Substitutions in a minibinder against a Streptomyces flavin reductase family protein

Target sequence: MSRAPVARPQLDADTFRTALGHFATGVAVITTTGPAGFTCQSLTSLSLDPPMVSFSVSRTSATWPRIEVEGAVCVNILGQGQAALARRFAAAGTDRFADTPWTPSEVLGLPRLDGVTACIEATVEAVYPGGDHHLVVCRVAAVDTVATAEPPLIYYRGRLTESDQKGAGHA

Starting binder sequence: MSDEDLTEEEKLKKEARERAIERFNRLVEKGKYENPIPVDALKNLFENQGLGEEFEKLWKKLEKEYGLEEKK

The predicted pose of the binder on its target:
């Protein structure tokens, strides 16, 4: 009598997320016309010349069809006091913009959310498959950085973690 | 083809093309007084909307108006 073969485990999703969570990231809200937007922790610089960024978006995102048609986004980089904003743009089933102040961004006229530490306006150059996500590569049209911006909002080990204001000048 | 005959996707694409042109025109008006135009990103946007030839026409007209085609 043979025993049933032990299936080789596929990588468990929770194990994978736990490992990735040790790589701390900033947090952004990617916005486009609609208005529409979603919370993103996968923003990456890609190129300095030409200036390019990339991000990933779920294939099931309600925001993605708007980005795909518009071909343009505003990347709203969040500060430490904006955890609630990050949760709002990650939550399903709510009107994310109903109580969310914003102004049109300077170049592309897309939602720049109030209080963000930096804004990157970009146009979509290419979209690649990335499993259950789209990998979106963008050409940067403009950047705006707030000179007195607060410390960043951090995503670490599955949590939105405000940076410690008491230790802002220390390692 | 009238707007009444367009699918929802076709209407959204038409609106996105119109916004690309409006963005260009707005930035040209501002650029007279303020900021350089992000040419590469705008060209990329127009190409994504199937407006590459339209962008070249608009840009050539702008270059001529501002003397940006200075070649000797």
């Amino acid at each position: 009598m043979s025993r049933a073969p032990v299936a080789r485990p596929q990588l468990d999703a929770d194990t994978f997320r736990t490992a990735l969570g040790h790589f701390a990231t900033g947090v952004a809200v990617i916005t486009t016309t609609g208005p529409a937007g979603f919370t993103c922790q996968s923003l990456t610089s890609l190129s300095l010349d030409p200036p390019m960024v990339s991000f990933s978006v779920s294939r099931t995102s309600a925001t993605w069809p708007r980005i795909e048609v518009e071909g343009a986004v505003c990347v709203n980089i969040l500060g430490q006091g904006q955890a609630a904003l990050a949760r709002r743009f990650a939550a399903a089933g709510t009107d994310r913009f109903a109580d969310t102040p914003w102004t049109p961004s300077e170049v592309l006229g897309l939602p720049r959310l109030d209080g963000v530490t930096a804004c990157i306006e970009a146009t979509v150059e290419a979209v690649y498959p990335g499993g259950d996500h789209h990998l979106v590569v963008c050409r940067v049209a403009a950047v705006d950085t707030v000179a007195t911006a607060e410390p960043p909002l951090i995503y670490y080990r599955g949590r939105l973690t405000e940076s410690d204001q008491k230790g802002a000048g220390h390692a | 083809m009238s707007d009444e005959d367009l699918t929802e996707e076709e209407k959204l694409k038409k609106e996105a093309r119109e916004r690309a042109i409006e963005r260009f025109n707005r930035l040209v008006e501002k650029g007279k007084y303020e900021n350089p135009i992000p040419v590469d990103a705008l060209k990329n946007l127009f190409e994504n909307q199937g407006l590459g030839e339209e962008f070249e026409k608009l840009w050539k007209k702008l270059e001529k108006e501002y003397g940006l085609e200075e070649k000797k």

All structures and effects described here are unverified computational predictions, not measurements.

Design 1. With R23L and L45E, the binder was predicted to bind far less avidly than the starting design, which remained the current lead. In the first helix, Arg23 had formed a salt bridge with target Glu70 and hydrogen-bonded to the Leu108 backbone. In the second, Leu45 had rested on target Gly71 and Thr123. The variant had no reliable pose. Leucine cannot make arginine's polar bonds, and glutamate put a charge at a packing site, so either could have been responsible.

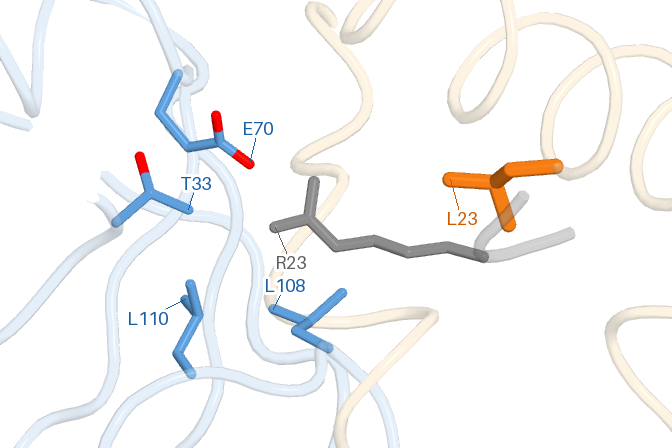
R23L overlaid on the earlier pose near target Glu70 and Leu108, with the old side chain gray, the new one orange and target residues blue. Dashes in these pictures mark polar contacts in a single prediction; the discussion ignores those that don't recur across predictions.

Design 2. Under R19N, the modelled interface became neither stronger nor weaker. First-helix Arg19 had packed against target Thr33 and Glu70, forming a salt bridge with the latter. Asn19 retained packing and a hydrogen bond with Glu70, while binder Lys13 gained contact with target Val69. A neutral donor apparently sufficed.

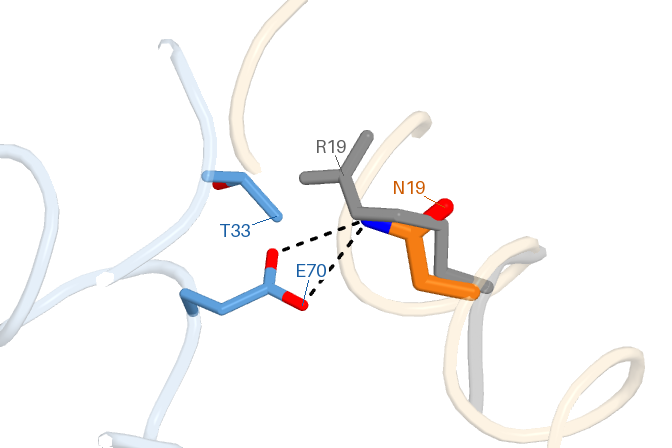
R19N beside target Thr33 and Glu70.

Design 3. As a variant of the current lead, L12M with R26F was predicted to be about equally effective. In the first helix, Leu12 had only grazed target Val69, whereas Met12 lay against Val69 and Arg66. Phe26 lost arginine's hydrogen bond to the target Val107 backbone and merely brushed Glu106. Binder Arg23 also lost its polar bonds, and Leu45 its contact with target Gly71. The new packing may have offset these losses.

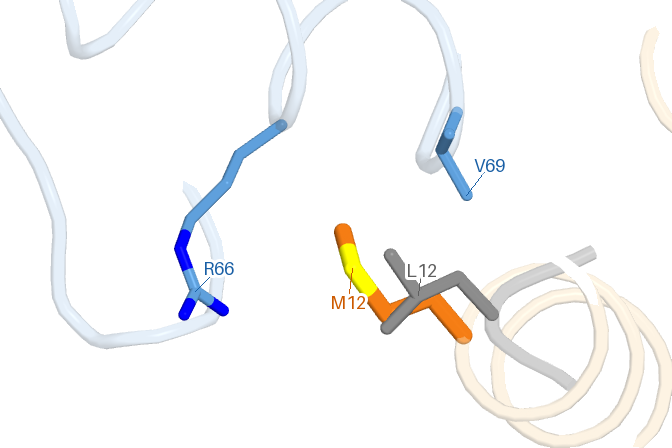
L12M beside target Arg66 and Val69.

Design 4. After E34R, the binder likely bound much as before. Neither side chain at this loop position made lasting contact with the target, which probably explained the indifference to charge reversal.

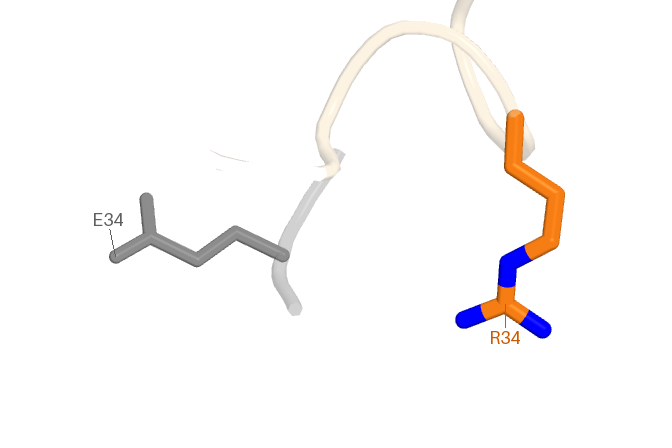
E34R with the old binder overlaid on the new pose and no target residue near enough to draw.

Design 5. The R19G/L45I variant showed poorer predicted binding. No dependable pose emerged. Glycine removed the side chain that met target Glu70 and tends to destabilize helices, while isoleucine's branching may have fitted poorly against target Gly71 and Thr123. The two effects could not be separated.

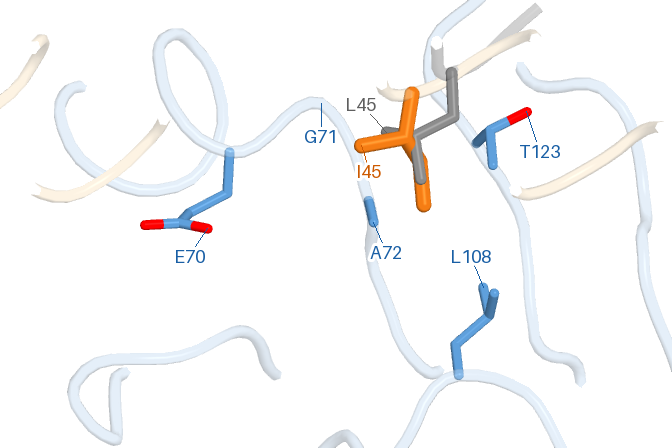
L45I near target Glu70, Gly71 and Thr123.

Design 6. Put simply, E34A and N48R made the binder stick more tightly in the model, and this variant became the current lead. Ala34 stayed clear of the target. In the second helix, Arg48 replaced asparagine's hydrogen bond to the target Val124 backbone with packing on that residue. Binder Arg26 gained a hydrogen bond to the target Glu106 backbone. The contacts pointed toward position 48, but neither substitution was tested alone.

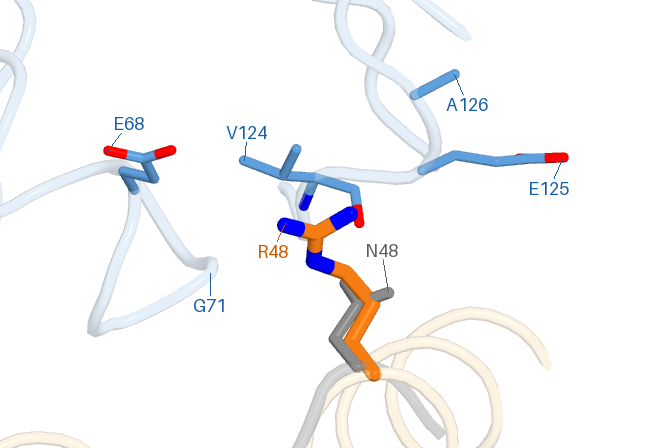
N48R near target Glu68, Val124 and Glu125.

Design 7. With R19E, the binder was expected to bind less avidly than the current lead. The salt bridge disappeared, leaving Glu19 only glancing contact with target Glu70 and Leu108. Binder Arg26 also lost its hydrogen bonds to the backbone of target Glu106 and Val107. Repulsion between the glutamates plausibly loosened the first helix.

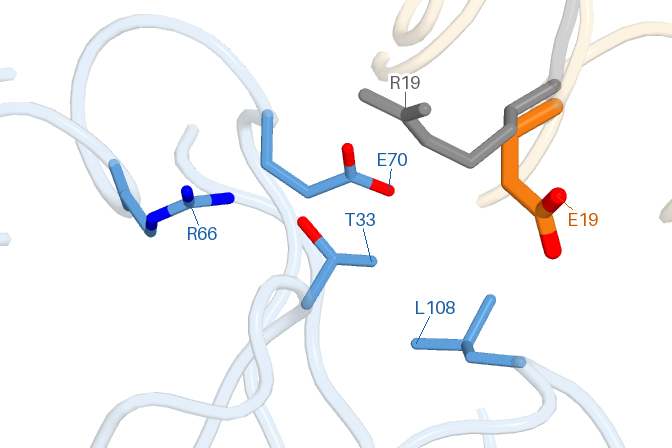
R19E near target Thr33, Glu70 and Leu108.

Design 8. Under K13E and R19T, the predicted interface became much weaker. The model could not place the binder with confidence. First-helix Lys13 had only skimmed target Val69, whereas Arg19 had engaged Glu70 directly. Threonine was probably too short to take over, although the charge reversal at position 13 may also have contributed.

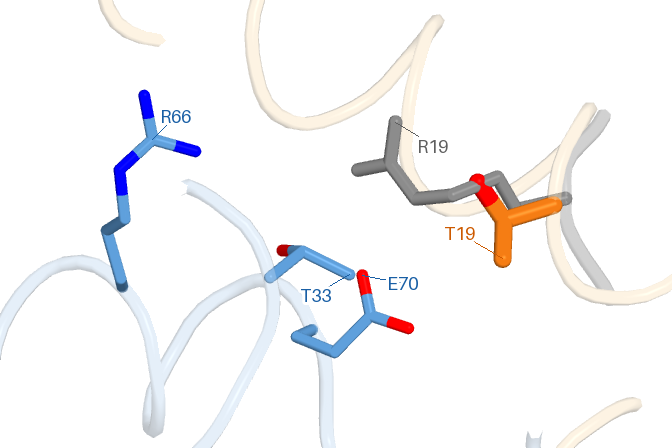
R19T near target Thr33, Arg66 and Glu70.

Design 9. As a variant of the current lead, R19S was a weaker binder by prediction. Ser19 scarcely reached target Glu70, and a new hydrogen bond from binder Arg48 to the target Glu68 backbone did not compensate. Together with the tolerated asparagine, this suggested that position 19 needed a donor long enough to engage Glu70.

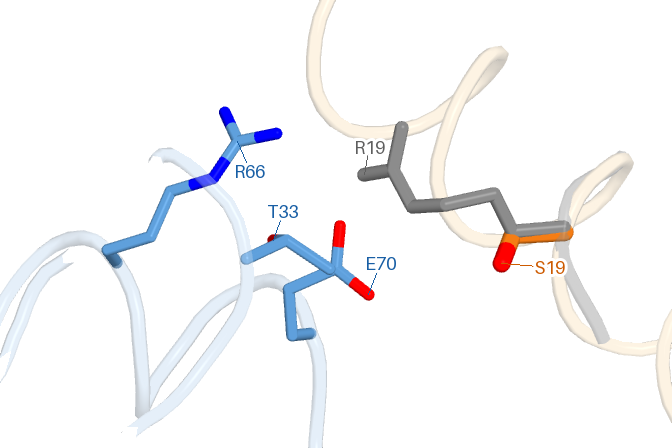
R19S near target Thr33, Arg66 and Glu70.

Design 10. After R23K, the binder likely bound about as well as the current lead. Lys23 preserved the salt bridge to target Glu70 and the packing on Leu108. The hydrogen bond to the Leu108 backbone was lost and seemed dispensable.

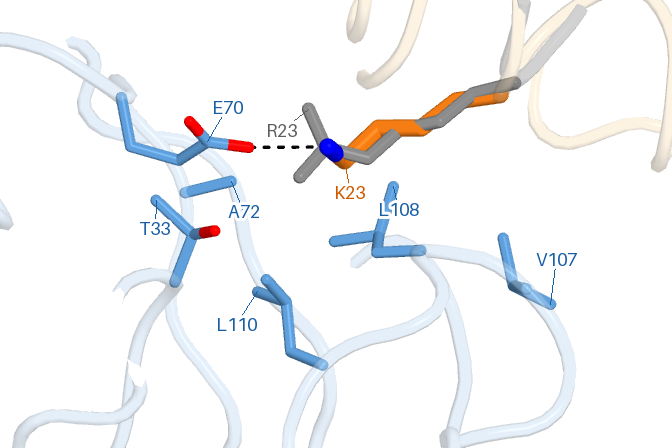
R23K near target Glu70, Val107 and Leu108.

Design 11. The N44H/L45Y variant showed far poorer computed binding. Second-helix Asn44 had hydrogen-bonded to Thr123 and the Val124 backbone along a target strand, while packing on Glu125. No credible pose was found with rings at both positions. They may have crowded a close-fitting surface, but neither could be singled out.

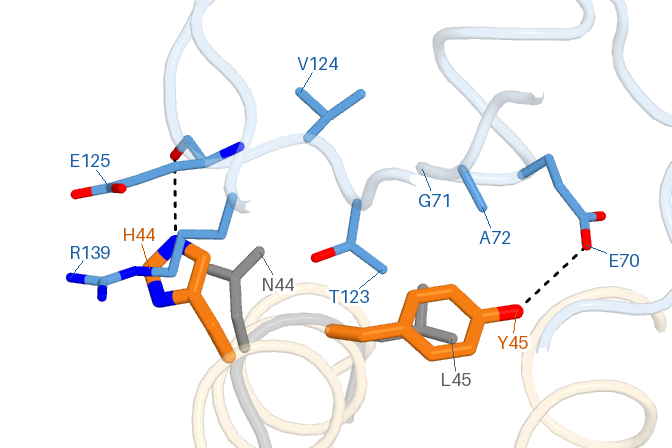
N44H and L45Y near target Gly71, Thr123, Val124 and Glu125.

Design 12. Put simply, P36K tightened predicted binding, and it was carried into the current lead. Neither residue at this second-helix position held a contact with the target. Nearby, however, binder Lys32 gained a salt bridge with target Glu106, and binder Tyr33 packed against and hydrogen-bonded to the same residue. Removing the rigid proline may have let the preceding loop settle there.

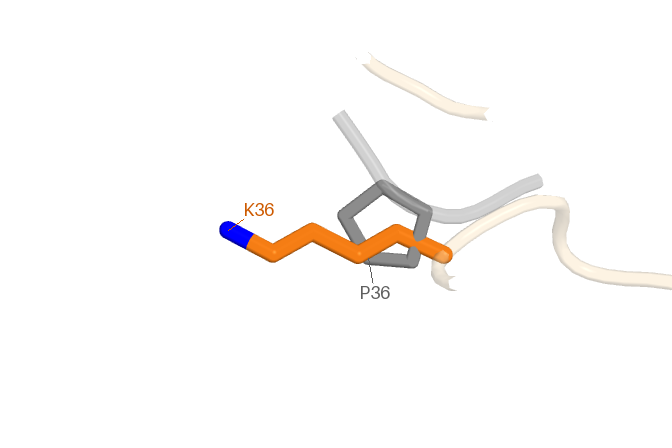
P36K, with no target residue near enough to draw.

Design 13. With P38V, the binder was predicted to bind far more avidly, and it became the current lead. Second-helix Pro38 had packed on target Val107 and Ala141, yet Val38 touched them only lightly. Binder Ile37 gained packing on target Pro51, and binder Lys30 and Lys32 made new contacts with target Glu106. Binder Tyr33 lost hold of that glutamate, and Leu27 left target Val107. Local repositioning seemed likely, but these exchanges did not explain the size of the gain.

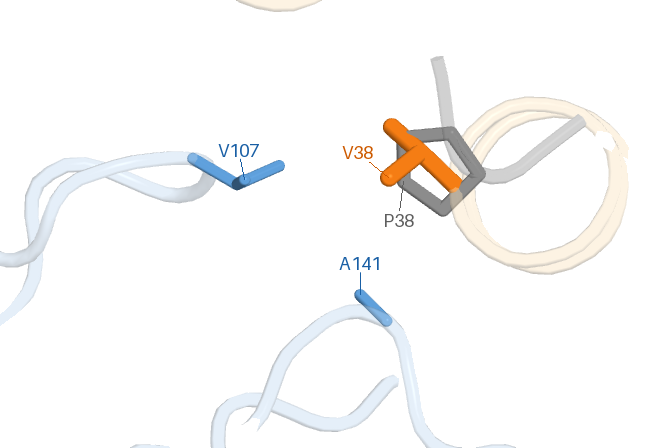
P38V beside target Val107 and Ala141.

Design 14. Under L12H and N44M, the modelled interface became much weaker. His12 lost leucine's marginal contact with target Val69, which binder Ala16 also left. Met44 packed on target Glu125 and Arg139 but could not reproduce asparagine's hydrogen bonds to Thr123 and Val124. Their loss was the likelier cause, though not isolated, and new contacts from binder Arg48 did not make up for it.

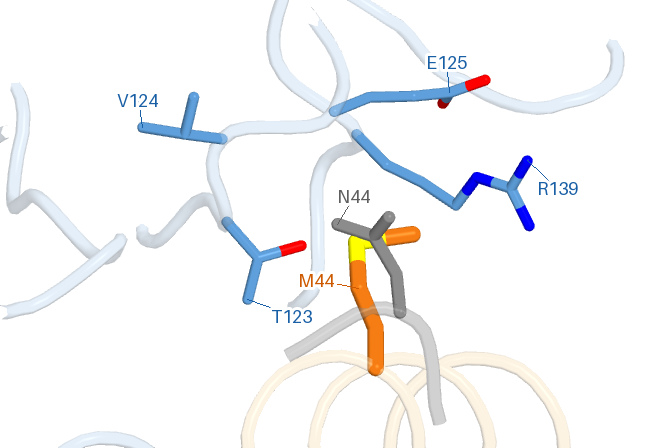
N44M near target Thr123, Val124, Glu125 and Arg139.

Design 15. As a variant of the current lead, K32W with R48W was a stronger predicted binder and replaced it. In the loop, Trp32 gave up lysine's salt bridge but packed on target Glu106 and Val107. Trp48 extended arginine's contact with target Val124 to Gly71 and Glu125, and hydrogen-bonded to the Glu68 backbone. Binder Arg26 and Asn44 gained hydrogen bonds to the target backbone, while Lys30 lost its bonds to target Glu106. Broad indole rings plausibly suited both surfaces, although their separate contributions were unknown.

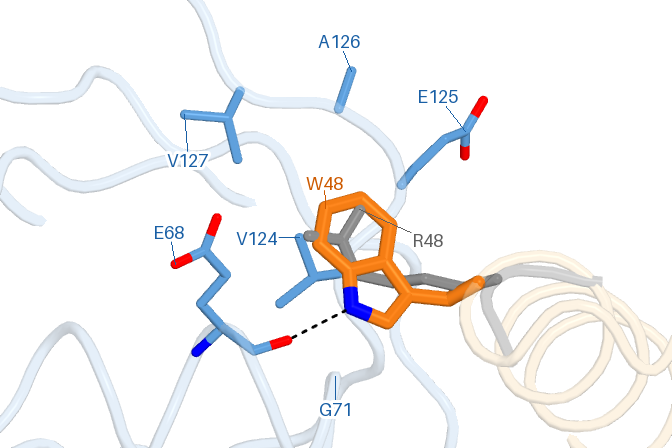
R48W near target Glu68, Gly71, Val124 and Glu125.

Design 16. After R19T and W48L, the binder likely bound far more loosely. Thr19 hardly met target Glu70. Leu48, smaller than tryptophan and lacking its donor, retained only the packing on target Gly71. Binder Asn44 also lost its bond to the target Thr123 backbone. Both helices appeared to lose grip, and neither substitution was kept.

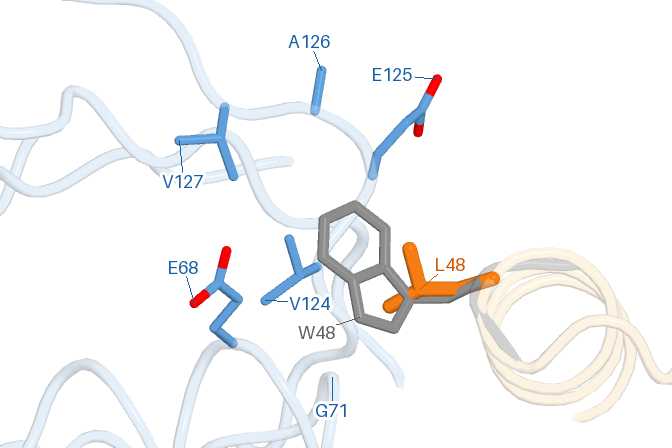
W48L near target Glu68, Gly71, Val124 and Glu125.

Design 15 was the best overall. It differed from the start by K32W, E34A, P36K, P38V and N48W, and was predicted to bind far better, with a confidently modelled interface.

Final binder sequence: MSDEDLTEEEKLKKEARERAIERFNRLVEKGWYANKIVVDALKNLFEWQGLGEEFEKLWKKLEKEYGLEEKK

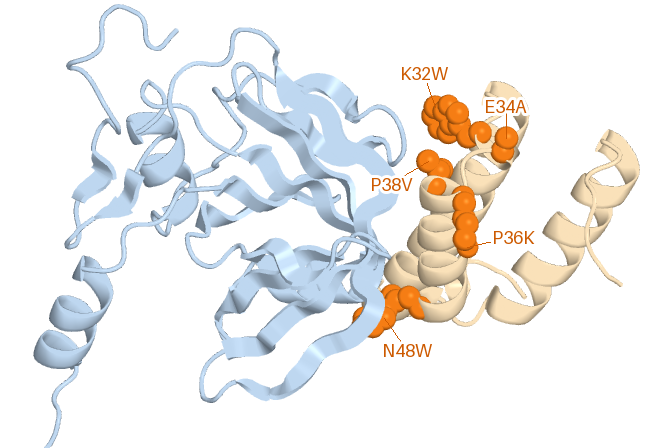
The final complex, with the target pale blue, the binder pale orange and side chains differing from the start as orange spheres.

On the first helix, the predictions favored donors directed at target Glu70: arginine or asparagine at position 19, and arginine or lysine at 23. Binder Ala16 packed on target Val69, and Arg26 bonded to the Glu106 backbone. On the second helix, they favored keeping Ala41, Asn44 and Leu45 against the target strand around Thr123, with Ile37 on target Pro51 and Gln49 bonding to the backbone of target Val69 and Glu70. Tryptophans at 32 and 48 were favored as a pair, as were the separate replacements of Pro36 by lysine and Pro38 by valine.

The predictions disfavored glutamate or very short side chains at position 19. Every variant that replaced Asn44 or Leu45 also fared worse, although each carried a second substitution.